Designing a minibinder against a bacterial TIM barrel protein

The target is a bacterial protein containing a xylose isomerase-like TIM barrel domain.

Target sequence: MTRTGDDLIRALRETDHPYFTHILDTGQYAGSPGASGHRGSPHPNYDCYNSIAKTAPYAVYVRAKFYQIDSGVEEWLDYPRILDILRKENYNGCISIVYEGESDSIESMRKAAGYLRSIL

Starting binder, 79 residues: SEARRLARRALRAARRGDYREAERYIYRIARLYNINLLIESIRPGYIIILLQDLRTRDILIIEVDENGRVTEEYVFNVQ

Predicted structure:
């Protein structure tokens, strides 16, 4: 049986506040490209980076969403900013990559991994 | 992507009980991206495979669920 991140989060949310955990998905907050359908950008009432900062203390796993990495730098989310947030919270867990753009997914995820290594 | 097409073909073969054919599609994914197959689980309604790039030790996870939905997740090593 394969457990999902949602199953893990649900189980952990049934515990005390200090042990409440979260899978931090960079694309799923309001104002991010996955939620907004465009660059992590311009909805006037939603700042995805603020949401990332507020949830980072609880994160046990980071899912890094990538949308346009053909140039070698992700164009839809500001990963130097995201990584700075995670560093400030002393995040030391795993980071995985999910690609939701239009290029070849496996080649793009290899590029994304190289990019993240270069700025970690 | 080509990996998604091959993974769906592997699921269809597994549903027909042709597990050798399903594995051939999975092996084609490994060859196409020059990445090593570590673990495969092939069932009539579900496939999950883990592949590893031997240079970087990064792991690619491909899952196909009973509805044919393919997910891909890439776990990279930090030096």
């Amino acid at each position: 049986m394969t457990r999902t991140g949602d199953d893990l989060i649900r189980a952990l949310r049934e515990t005390d506040h200090p042990y409440f955990t979260h899978i931090l998905d960079t694309g799923q907050y309001a104002g991010s490209p996955g939620a907004s359908g465009h660059r992590g950008s311009p909805h006037p009432n939603y700042d995805c980076y603020n949401s990332i900062a507020k949830t980072a203390p609880y994160a046990v796993y980071v899912r890094a969403k990538f949308y346009q990495i053909d140039s070698g730098v992700e164009e839809w989310l500001d990963y130097p900013r995201i990584l700075d947030i995670l560093r400030k919270e002393n995040y030391n867990g795993c980071i995985s990559i999910v690609y939701e753009g239009e290029s070849d997914s496996i080649e793009s995820m290899r590029k994304a991994a190289g990019y993240l290594r270069s700025i970690l | 992507s080509e990996a998604r097409r091959l993974a769906r073909r592997a699921l269809r073969a597994a549903r027909r009980g042709d597990y050798r054919e399903a594995e051939r599609y999975i092996y084609r994914i490994a060859r196409l991206y020059n990445i090593n197959l570590l673990i495969e689980s092939i069932r009539p309604g579900y496939i999950i495979i883990l592949l590893q790039d031997l240079r970087t030790r990064d792991i690619l996870i491909i899952e196909v669920d009973e509805n044919g939905r393919v997910t891909e997740e890439y776990v990279f090593n930090v030096q």

The site spans a target strand (Ile95 to Tyr99), neighbouring strand residues Tyr61 and Arg63, loop residue Asp104 and a helical face running from Ser105 to Arg117. All structures and outcomes here are computed predictions, not measurements. Each candidate carries mutations in the binder and is compared with the baseline, the best design so far.

1. Problem: Asp58Ser + Glu72Asp. Strand residue Asp58 forms a salt bridge with target Arg117, and Glu72, on the next strand, hydrogen-bonds to target Ser105. Is predicted binding stronger or weaker? Solution: Much weaker, with no reliable placement of the binder. Serine removes a charge, and the shorter aspartate may not reach Ser105, but their effects cannot be separated.

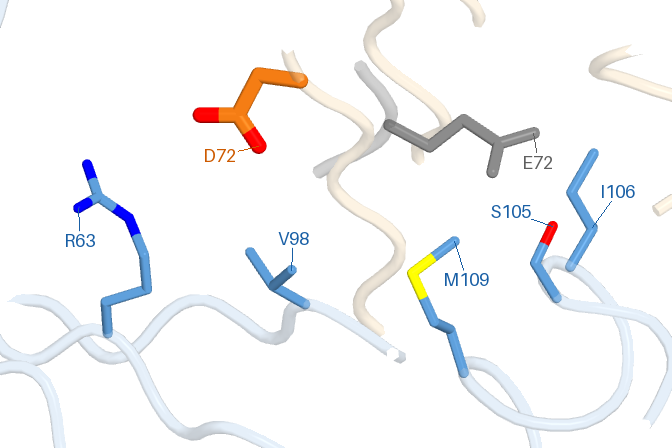
Glu72Asp overlaid on the baseline pose near target Ser105, Ile106 and Met109, with the old side chain gray, the new one orange and target residues blue. Only one of the repeated predictions is pictured each time, with dashes for its possible hydrogen bonds; the discussion ignores those that don't recur across predictions.

2. Problem: Tyr33His + Asp58Ser. Helix residue Tyr33 lies against target Asp104, Ile106 and Glu107, hydrogen-bonds to Asp104 and makes a backbone hydrogen bond with Arg110. Asp58 pairs with target Arg117. Would this candidate be expected to bind better or worse than the baseline? Solution: Far worse, and its position is uncertain. Histidine may be too short to reproduce tyrosine's packing and hydroxyl bond.

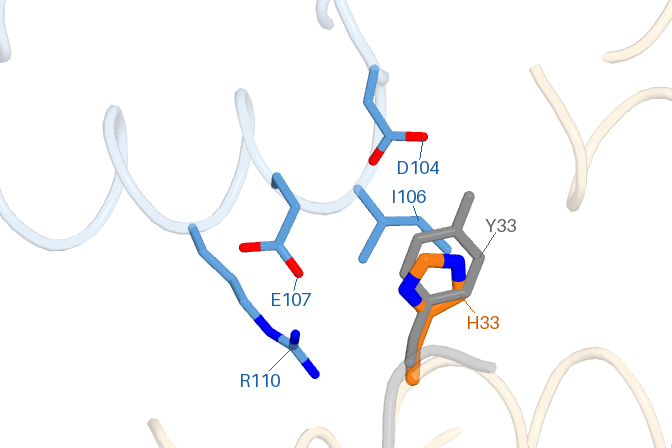
Tyr33His beside target Asp104, Ile106, Glu107 and Arg110.

3. Problem: Asp58Glu + Glu72Tyr. The original acids contact target Arg117 and Ser105, respectively. Does predicted binding go up, go down or stay flat? Solution: Sharply down, without a dependable pose. Position 58 keeps its charge, so suspicion falls on the bulky, neutral ring at 72.

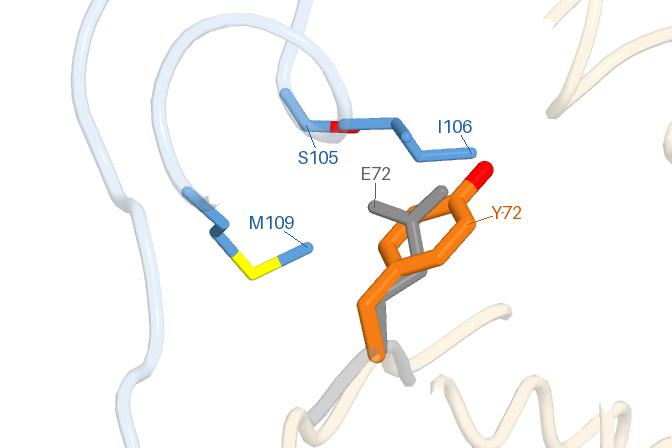
Glu72Tyr overlaid on the baseline pose near target Ser105, Ile106 and Met109.

4. Problem: Ile35Gln + Asn77Gln. Both sit in loops: Ile35 grazes target Arg110, and Asn77 has no lasting partner. Is modelled binding stronger or weaker? Solution: Weaker. Gln35 still grazes Arg110. Gln77 hydrogen-bonds to the backbone of target Asn92, and binder Val75 and Val78 gain contacts nearby, but binder Tyr33 loses target Asp104. That loss may outweigh the gains.

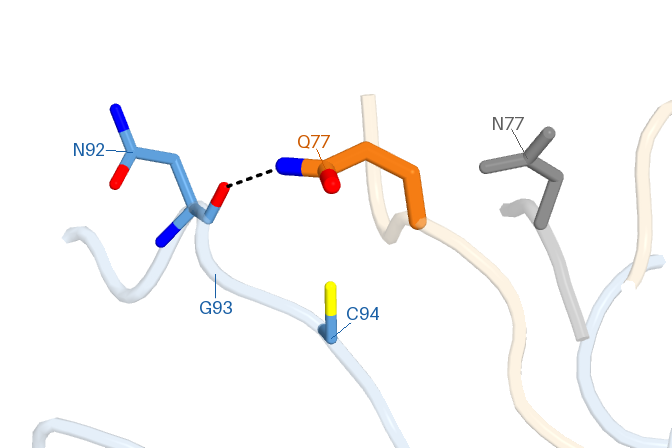
Asn77Gln near target Asn92, Gly93 and Cys94, with the old binder overlaid on the new pose.

5. Problem: Tyr46Asp + Leu60Ile. Both are strand residues: Tyr46 makes no consistent target contact, while Leu60 rests on target Ile106. Is the binding prediction better or worse? Solution: Far worse, with no trustworthy pose. Isoleucine branches close to the backbone and may fit poorly, or aspartate may unsettle the binder's fold.

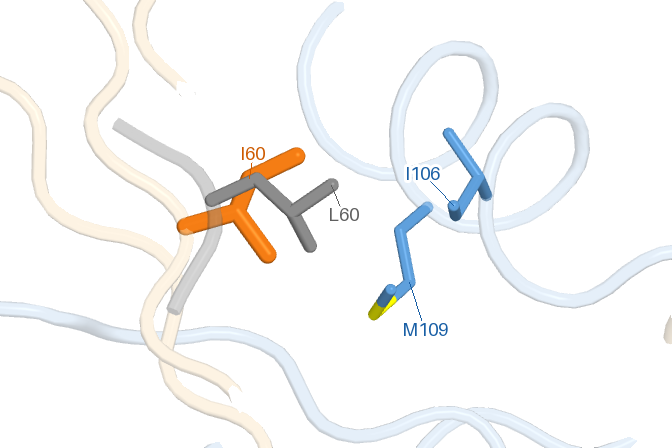
Leu60Ile overlaid on the baseline pose near target Ile106 and Met109.

6. Problem: Leu60Phe + Phe76Leu. Leu60 touches target Ile106, and loop residue Phe76 covers target Ile95, Ile97, Ala113, Leu116 and Arg117. Is predicted binding up, down or flat? Solution: About flat, so the baseline stays. Phe60 adds target Met109. Leu76 keeps Ile97, Ala113 and Leu116 and forms a backbone hydrogen bond with Ile95. Both positions remain hydrophobic, and gains and losses may balance.

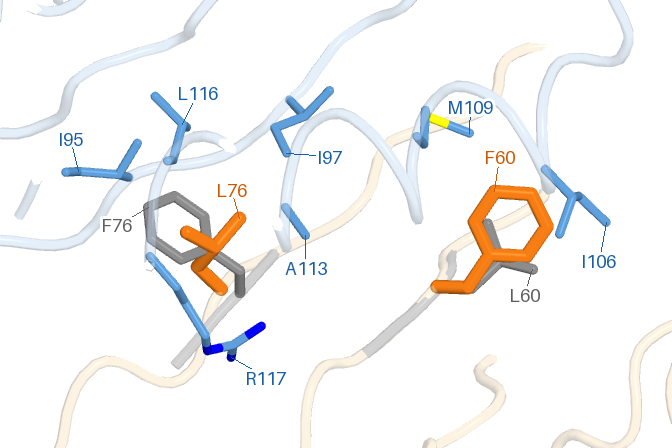
Leu60Phe + Phe76Leu near target Ile95, Ile97, Ile106, Met109 and Leu116, with the old binder overlaid on the new pose.

7. Problem: Asp53Asn + Glu73Gln. These strand residues form salt bridges, Asp53 with target Arg110 and Glu73 with target Arg63. Glu73 also hydrogen-bonds to target Tyr61 and Ser96 and packs against Ser96 and Val98. Is computed binding stronger or weaker? Solution: Much weaker, and the binder cannot be placed with confidence. The amides preserve shape but remove charge, suggesting that at least one salt bridge matters.

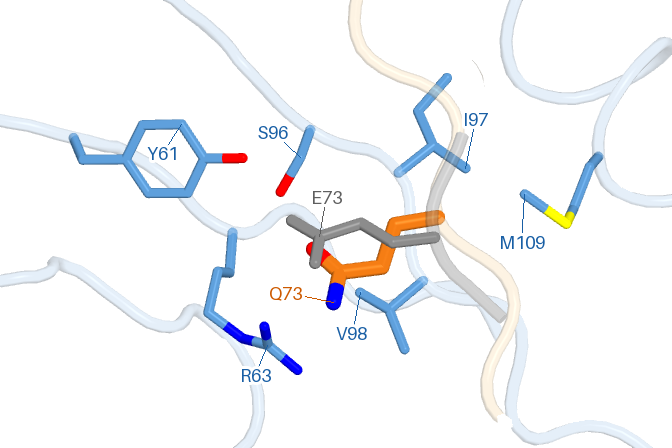
Glu73Gln beside target Tyr61, Arg63, Ser96 and Val98.

8. Problem: Glu2His + Tyr74Ile. Helix residue Glu2 brushes target Asp104. Strand residue Tyr74 pairs its backbone with target Ile97 and packs against Ile97, Met109, Arg110 and Ala113. Should the candidate be expected to bind better or worse? Solution: Worse. His2 remains peripheral. Ile74 keeps the backbone bond but packs only against Met109, and binder Val78 loses target Leu120. Isoleucine probably underfills the space between the target's strand and helix.

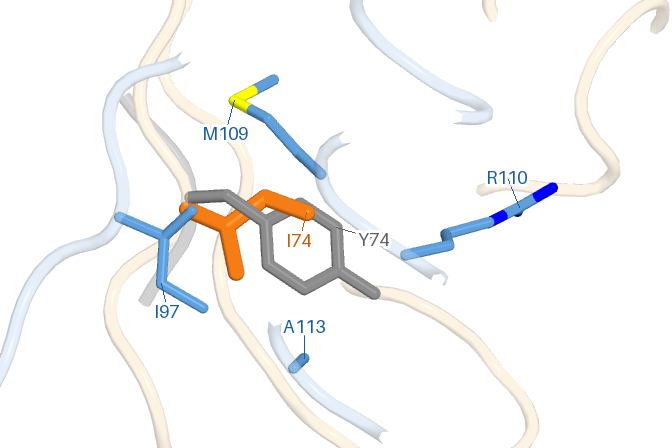
Tyr74Ile among target Ile97, Met109, Arg110 and Ala113.

9. Problem: Asp58Ala + Phe76Met. Asp58 pairs with target Arg117, and Phe76 covers the hydrophobic patch around target Ile95 and Leu116. Is modelled binding up, down or flat? Solution: Roughly flat, and the baseline is unchanged. Ala58 has no regular partner, but binder Thr56 gains a backbone hydrogen bond with Arg117. Met76 covers most of the patch and bonds to Ile95's backbone. The salt bridge looks dispensable here, so the accompanying mutations may explain the first three outcomes.

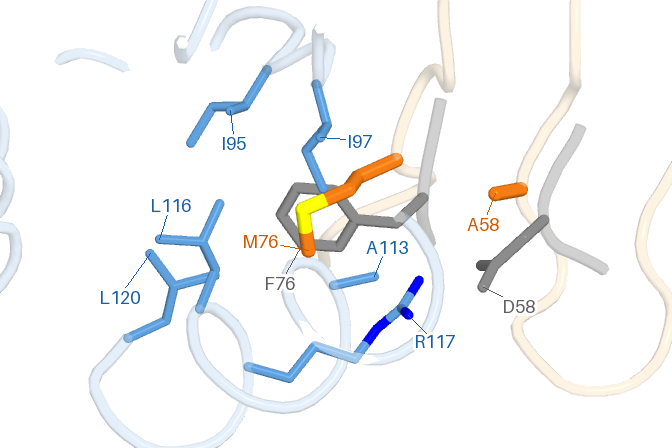
Asp58Ala + Phe76Met near target Ile95, Ala113, Leu116 and Arg117.

10. Problem: Glu72Lys + Phe76His. Glu72 hydrogen-bonds to target Ser105, while Phe76 sits on the target's Ile95, Ile97 and Leu116 patch. Is predicted binding stronger or weaker? Solution: Much weaker, with no convincing pose. Reversing the charge at 72 and placing a polar ring on a greasy surface could each be responsible.

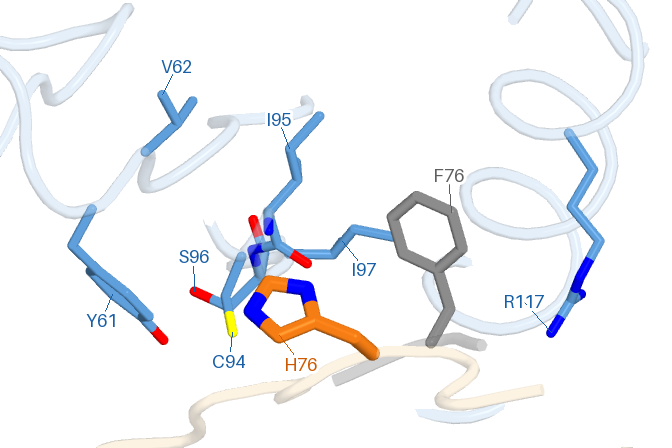
Phe76His overlaid on the baseline pose near target Ile95, Ile97 and Arg117.

11. Problem: Phe76Ile + Val78Ile. Phe76 occupies that same patch, and Val78, further along the loop, touches target Leu120. Is the binding prediction better or worse? Solution: Better, and this candidate becomes the baseline. Ile76 packs against target Ile95, Leu116 and Arg117 and bonds to Ile95's backbone. Ile78 reaches target Tyr91 and Ile95 as well as Leu120. Leucine and methionine at 76 made the same backbone bond without a net gain, so broader hydrophobic packing may be the difference.

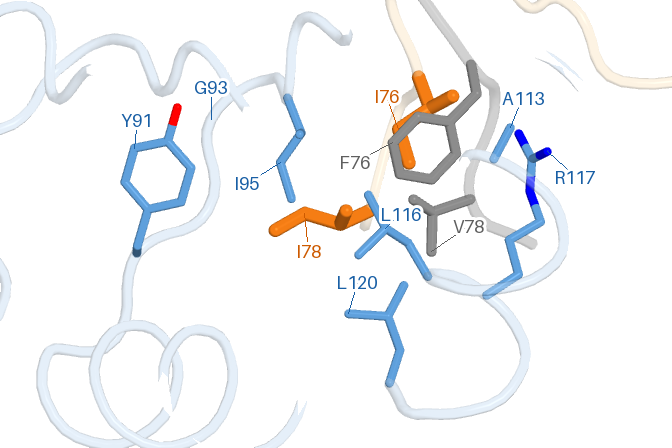
Phe76Ile + Val78Ile near target Tyr91, Ile95, Leu116, Arg117 and Leu120.

12. Problem: Glu2Asp + Tyr74Trp. Glu2 skims target Asp104, while Tyr74 lies among target Ile97, Met109, Arg110 and Ala113. Is computed binding up, down or flat? Solution: Sharply up, and both mutations join the baseline. Asp2 stays marginal, while Trp74 keeps all of tyrosine's partners and the backbone bond. Binder Thr56 gains target Arg117 and Glu72 gains target Ile106, although Ile76 packs less widely. The larger ring probably fills the space better, though it is not tested alone.

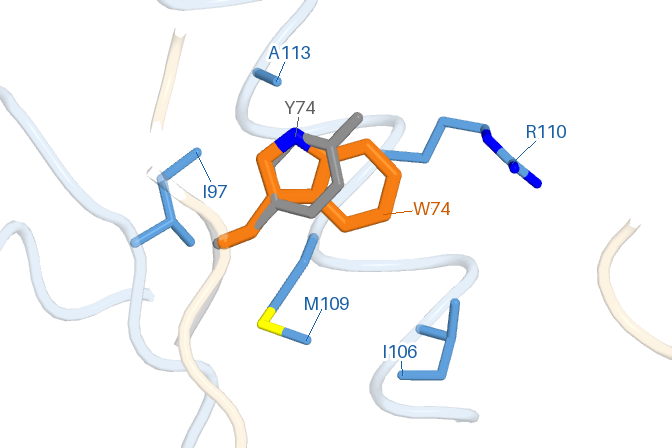
Tyr74Trp among target Ile97, Met109, Arg110 and Ala113.

13. Problem: Tyr33Leu + Asn77Glu. Tyr33 contacts target Asp104, Ile106, Glu107 and Arg110, while Asn77 now grazes target Arg117. Is modelled binding stronger or weaker? Solution: Much weaker. Leu33 retains Ile106 and the backbone bond with Arg110 but loses both acids, and Glu77 only brushes target Cys94. Binder Ser1 and Ala3 also lose contacts. Tyrosine's ring and hydroxyl likely anchor this end of the interface.

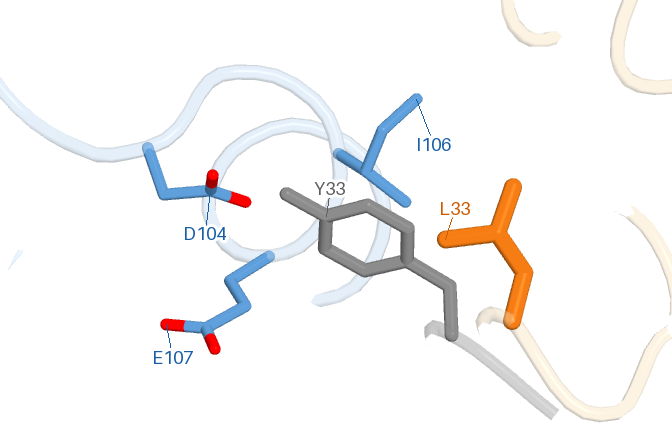
Tyr33Leu beside target Asp104, Ile106 and Glu107.

14. Problem: Glu72Ile + Trp74Asp. Glu72 contacts target Ser105 and Ile106, and Trp74 spans target Ile97, Met109, Arg110 and Ala113. Is the candidate predicted to bind better or worse? Solution: Far worse. Ile72 touches Ile106 and Met109 but loses the Ser105 hydrogen bond. Asp74 keeps only its backbone bond with Ile97. A small, charged side chain probably cannot replace the ring on this largely nonpolar surface.

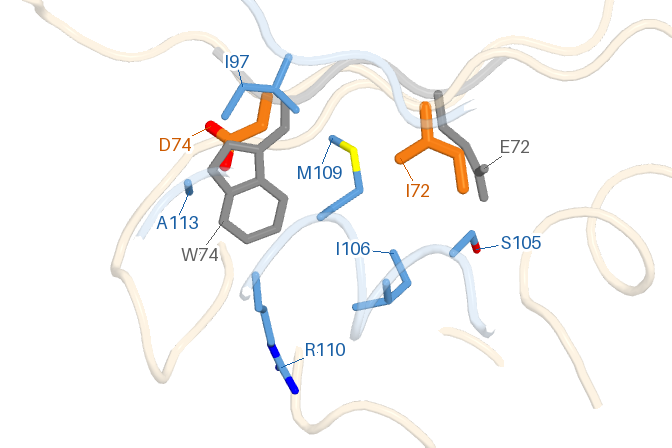
Glu72Ile + Trp74Asp near target Ile97, Ser105, Ile106, Met109 and Ala113.

15. Problem: Ala3Ser + Asp53Glu. Ala3, in the first helix, touches target Ile106, and Asp53 pairs with target Arg110. Is predicted binding up, down or flat? Solution: Up, making this the new baseline. Ser3 keeps Ile106 and adds a hydrogen bond to target Ser105, while binder Ser1 gains one to target Asp104. Glu53 preserves the salt bridge. The added polar bonds may explain the gain, though glutamate's longer reach could contribute.

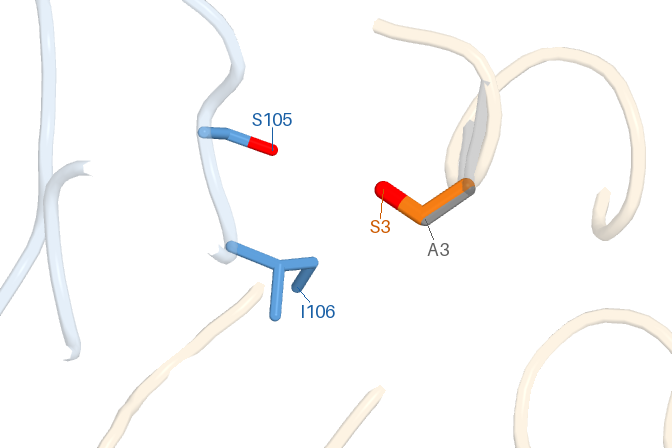
Ala3Ser near target Ser105 and Ile106, with the old binder overlaid on the new pose.

16. Problem: Tyr33Glu + Glu72Arg. Tyr33 lies against target Asp104, Ile106 and Glu107, and Glu72 hydrogen-bonds to target Ser105. Is computed binding stronger or weaker? Solution: Much weaker, leaving the pose unresolved. Glu33 would face two acids that may repel it, and arginine reverses the charge at 72.

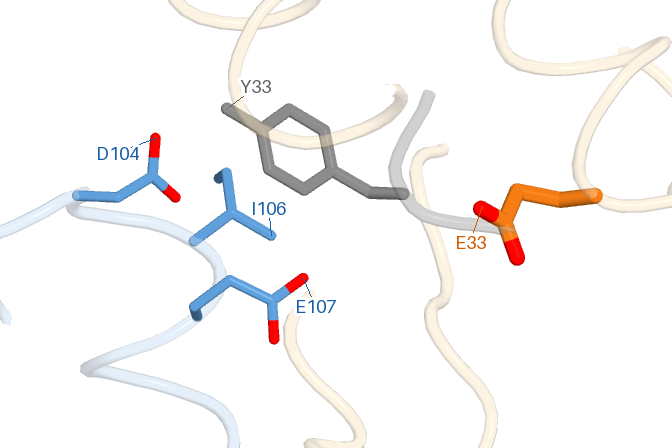
Tyr33Glu overlaid on the baseline pose near target Asp104, Ile106 and Glu107.

17. Problem: Glu53Lys + Leu60Val. Glu53 forms a salt bridge with target Arg110, and Leu60 rests on target Ile106. Is the binding prediction better or worse? Solution: Far worse, with no credible placement. Lysine would likely repel Arg110, and valine, branched like isoleucine, may fit poorly against Ile106.

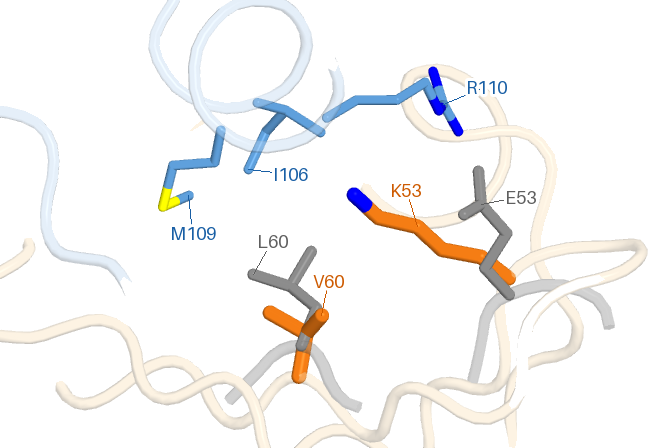
Glu53Lys + Leu60Val overlaid on the baseline pose near target Ile106, Met109 and Arg110.

18. Problem: Asp2Ser + Thr56Pro. Asp2 lightly touches target Asp104, and loop residue Thr56 leans on target Arg117. Is modelled binding up, down or flat? Solution: Sharply down, without a reliable pose. These modest contacts do not explain so large a drop, but proline may distort the loop between the strands carrying binder Glu53 and Asp58.

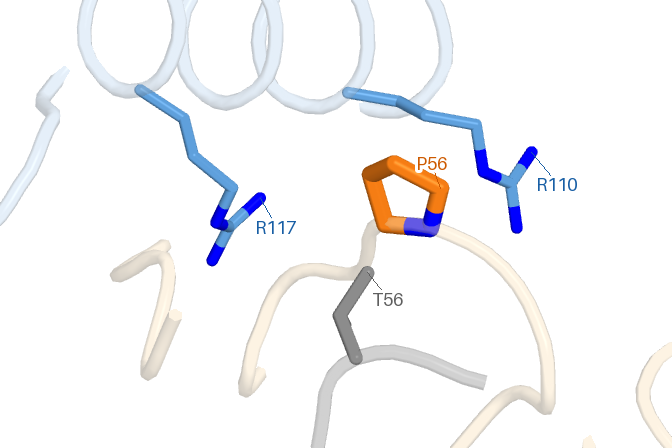
Thr56Pro overlaid on the baseline pose near target Arg110 and Arg117.

The best design is candidate 15, carrying Glu2Asp + Ala3Ser + Asp53Glu + Tyr74Trp + Phe76Ile + Val78Ile. It is predicted to bind far better than the starting binder, with a confidently modelled interface.

Final sequence: SDSRRLARRALRAARRGDYREAERYIYRIARLYNINLLIESIRPGYIIILLQELRTRDILIIEVDENGRVTEEWVINIQ

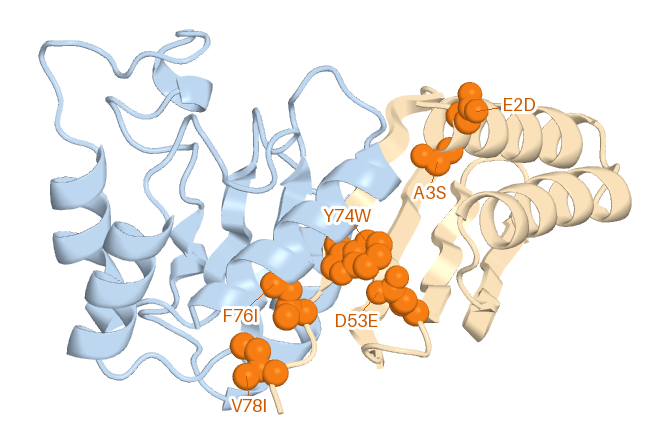
The final complex, with the target pale blue, the binder pale orange and side chains that differ from the start as orange spheres.

What does this target want from a binder? Since mutations come in pairs, individual preferences remain inferences. The predictions favor backbone pairing with target Ile95 and Ile97, supported by a large aromatic at binder position 74, preferably tryptophan, and a hydrophobic residue at 76 facing target Ala113 and Leu116. Isoleucine at 78 accompanies a gain but has no steady contact in the final model.

Around this core, the predictions favor binder Tyr33 against target Asp104 to Glu107, leucine or phenylalanine at 60 against target Ile106, and serines at 1 and 3 hydrogen-bonding near target Ser105. They also favor an acid at 53 for target Arg110, Glu73 for target Arg63, and Glu72 for target Ser105. The acid at 58 appears more negotiable.

The predictions argue against replacing binder Tyr33 or Glu72, neutralizing the acids at 53 and 73, or putting a positive charge at 53. They likewise disfavor a smaller or charged residue at 74, a polar ring at 76, isoleucine or valine at 60, and proline at 56.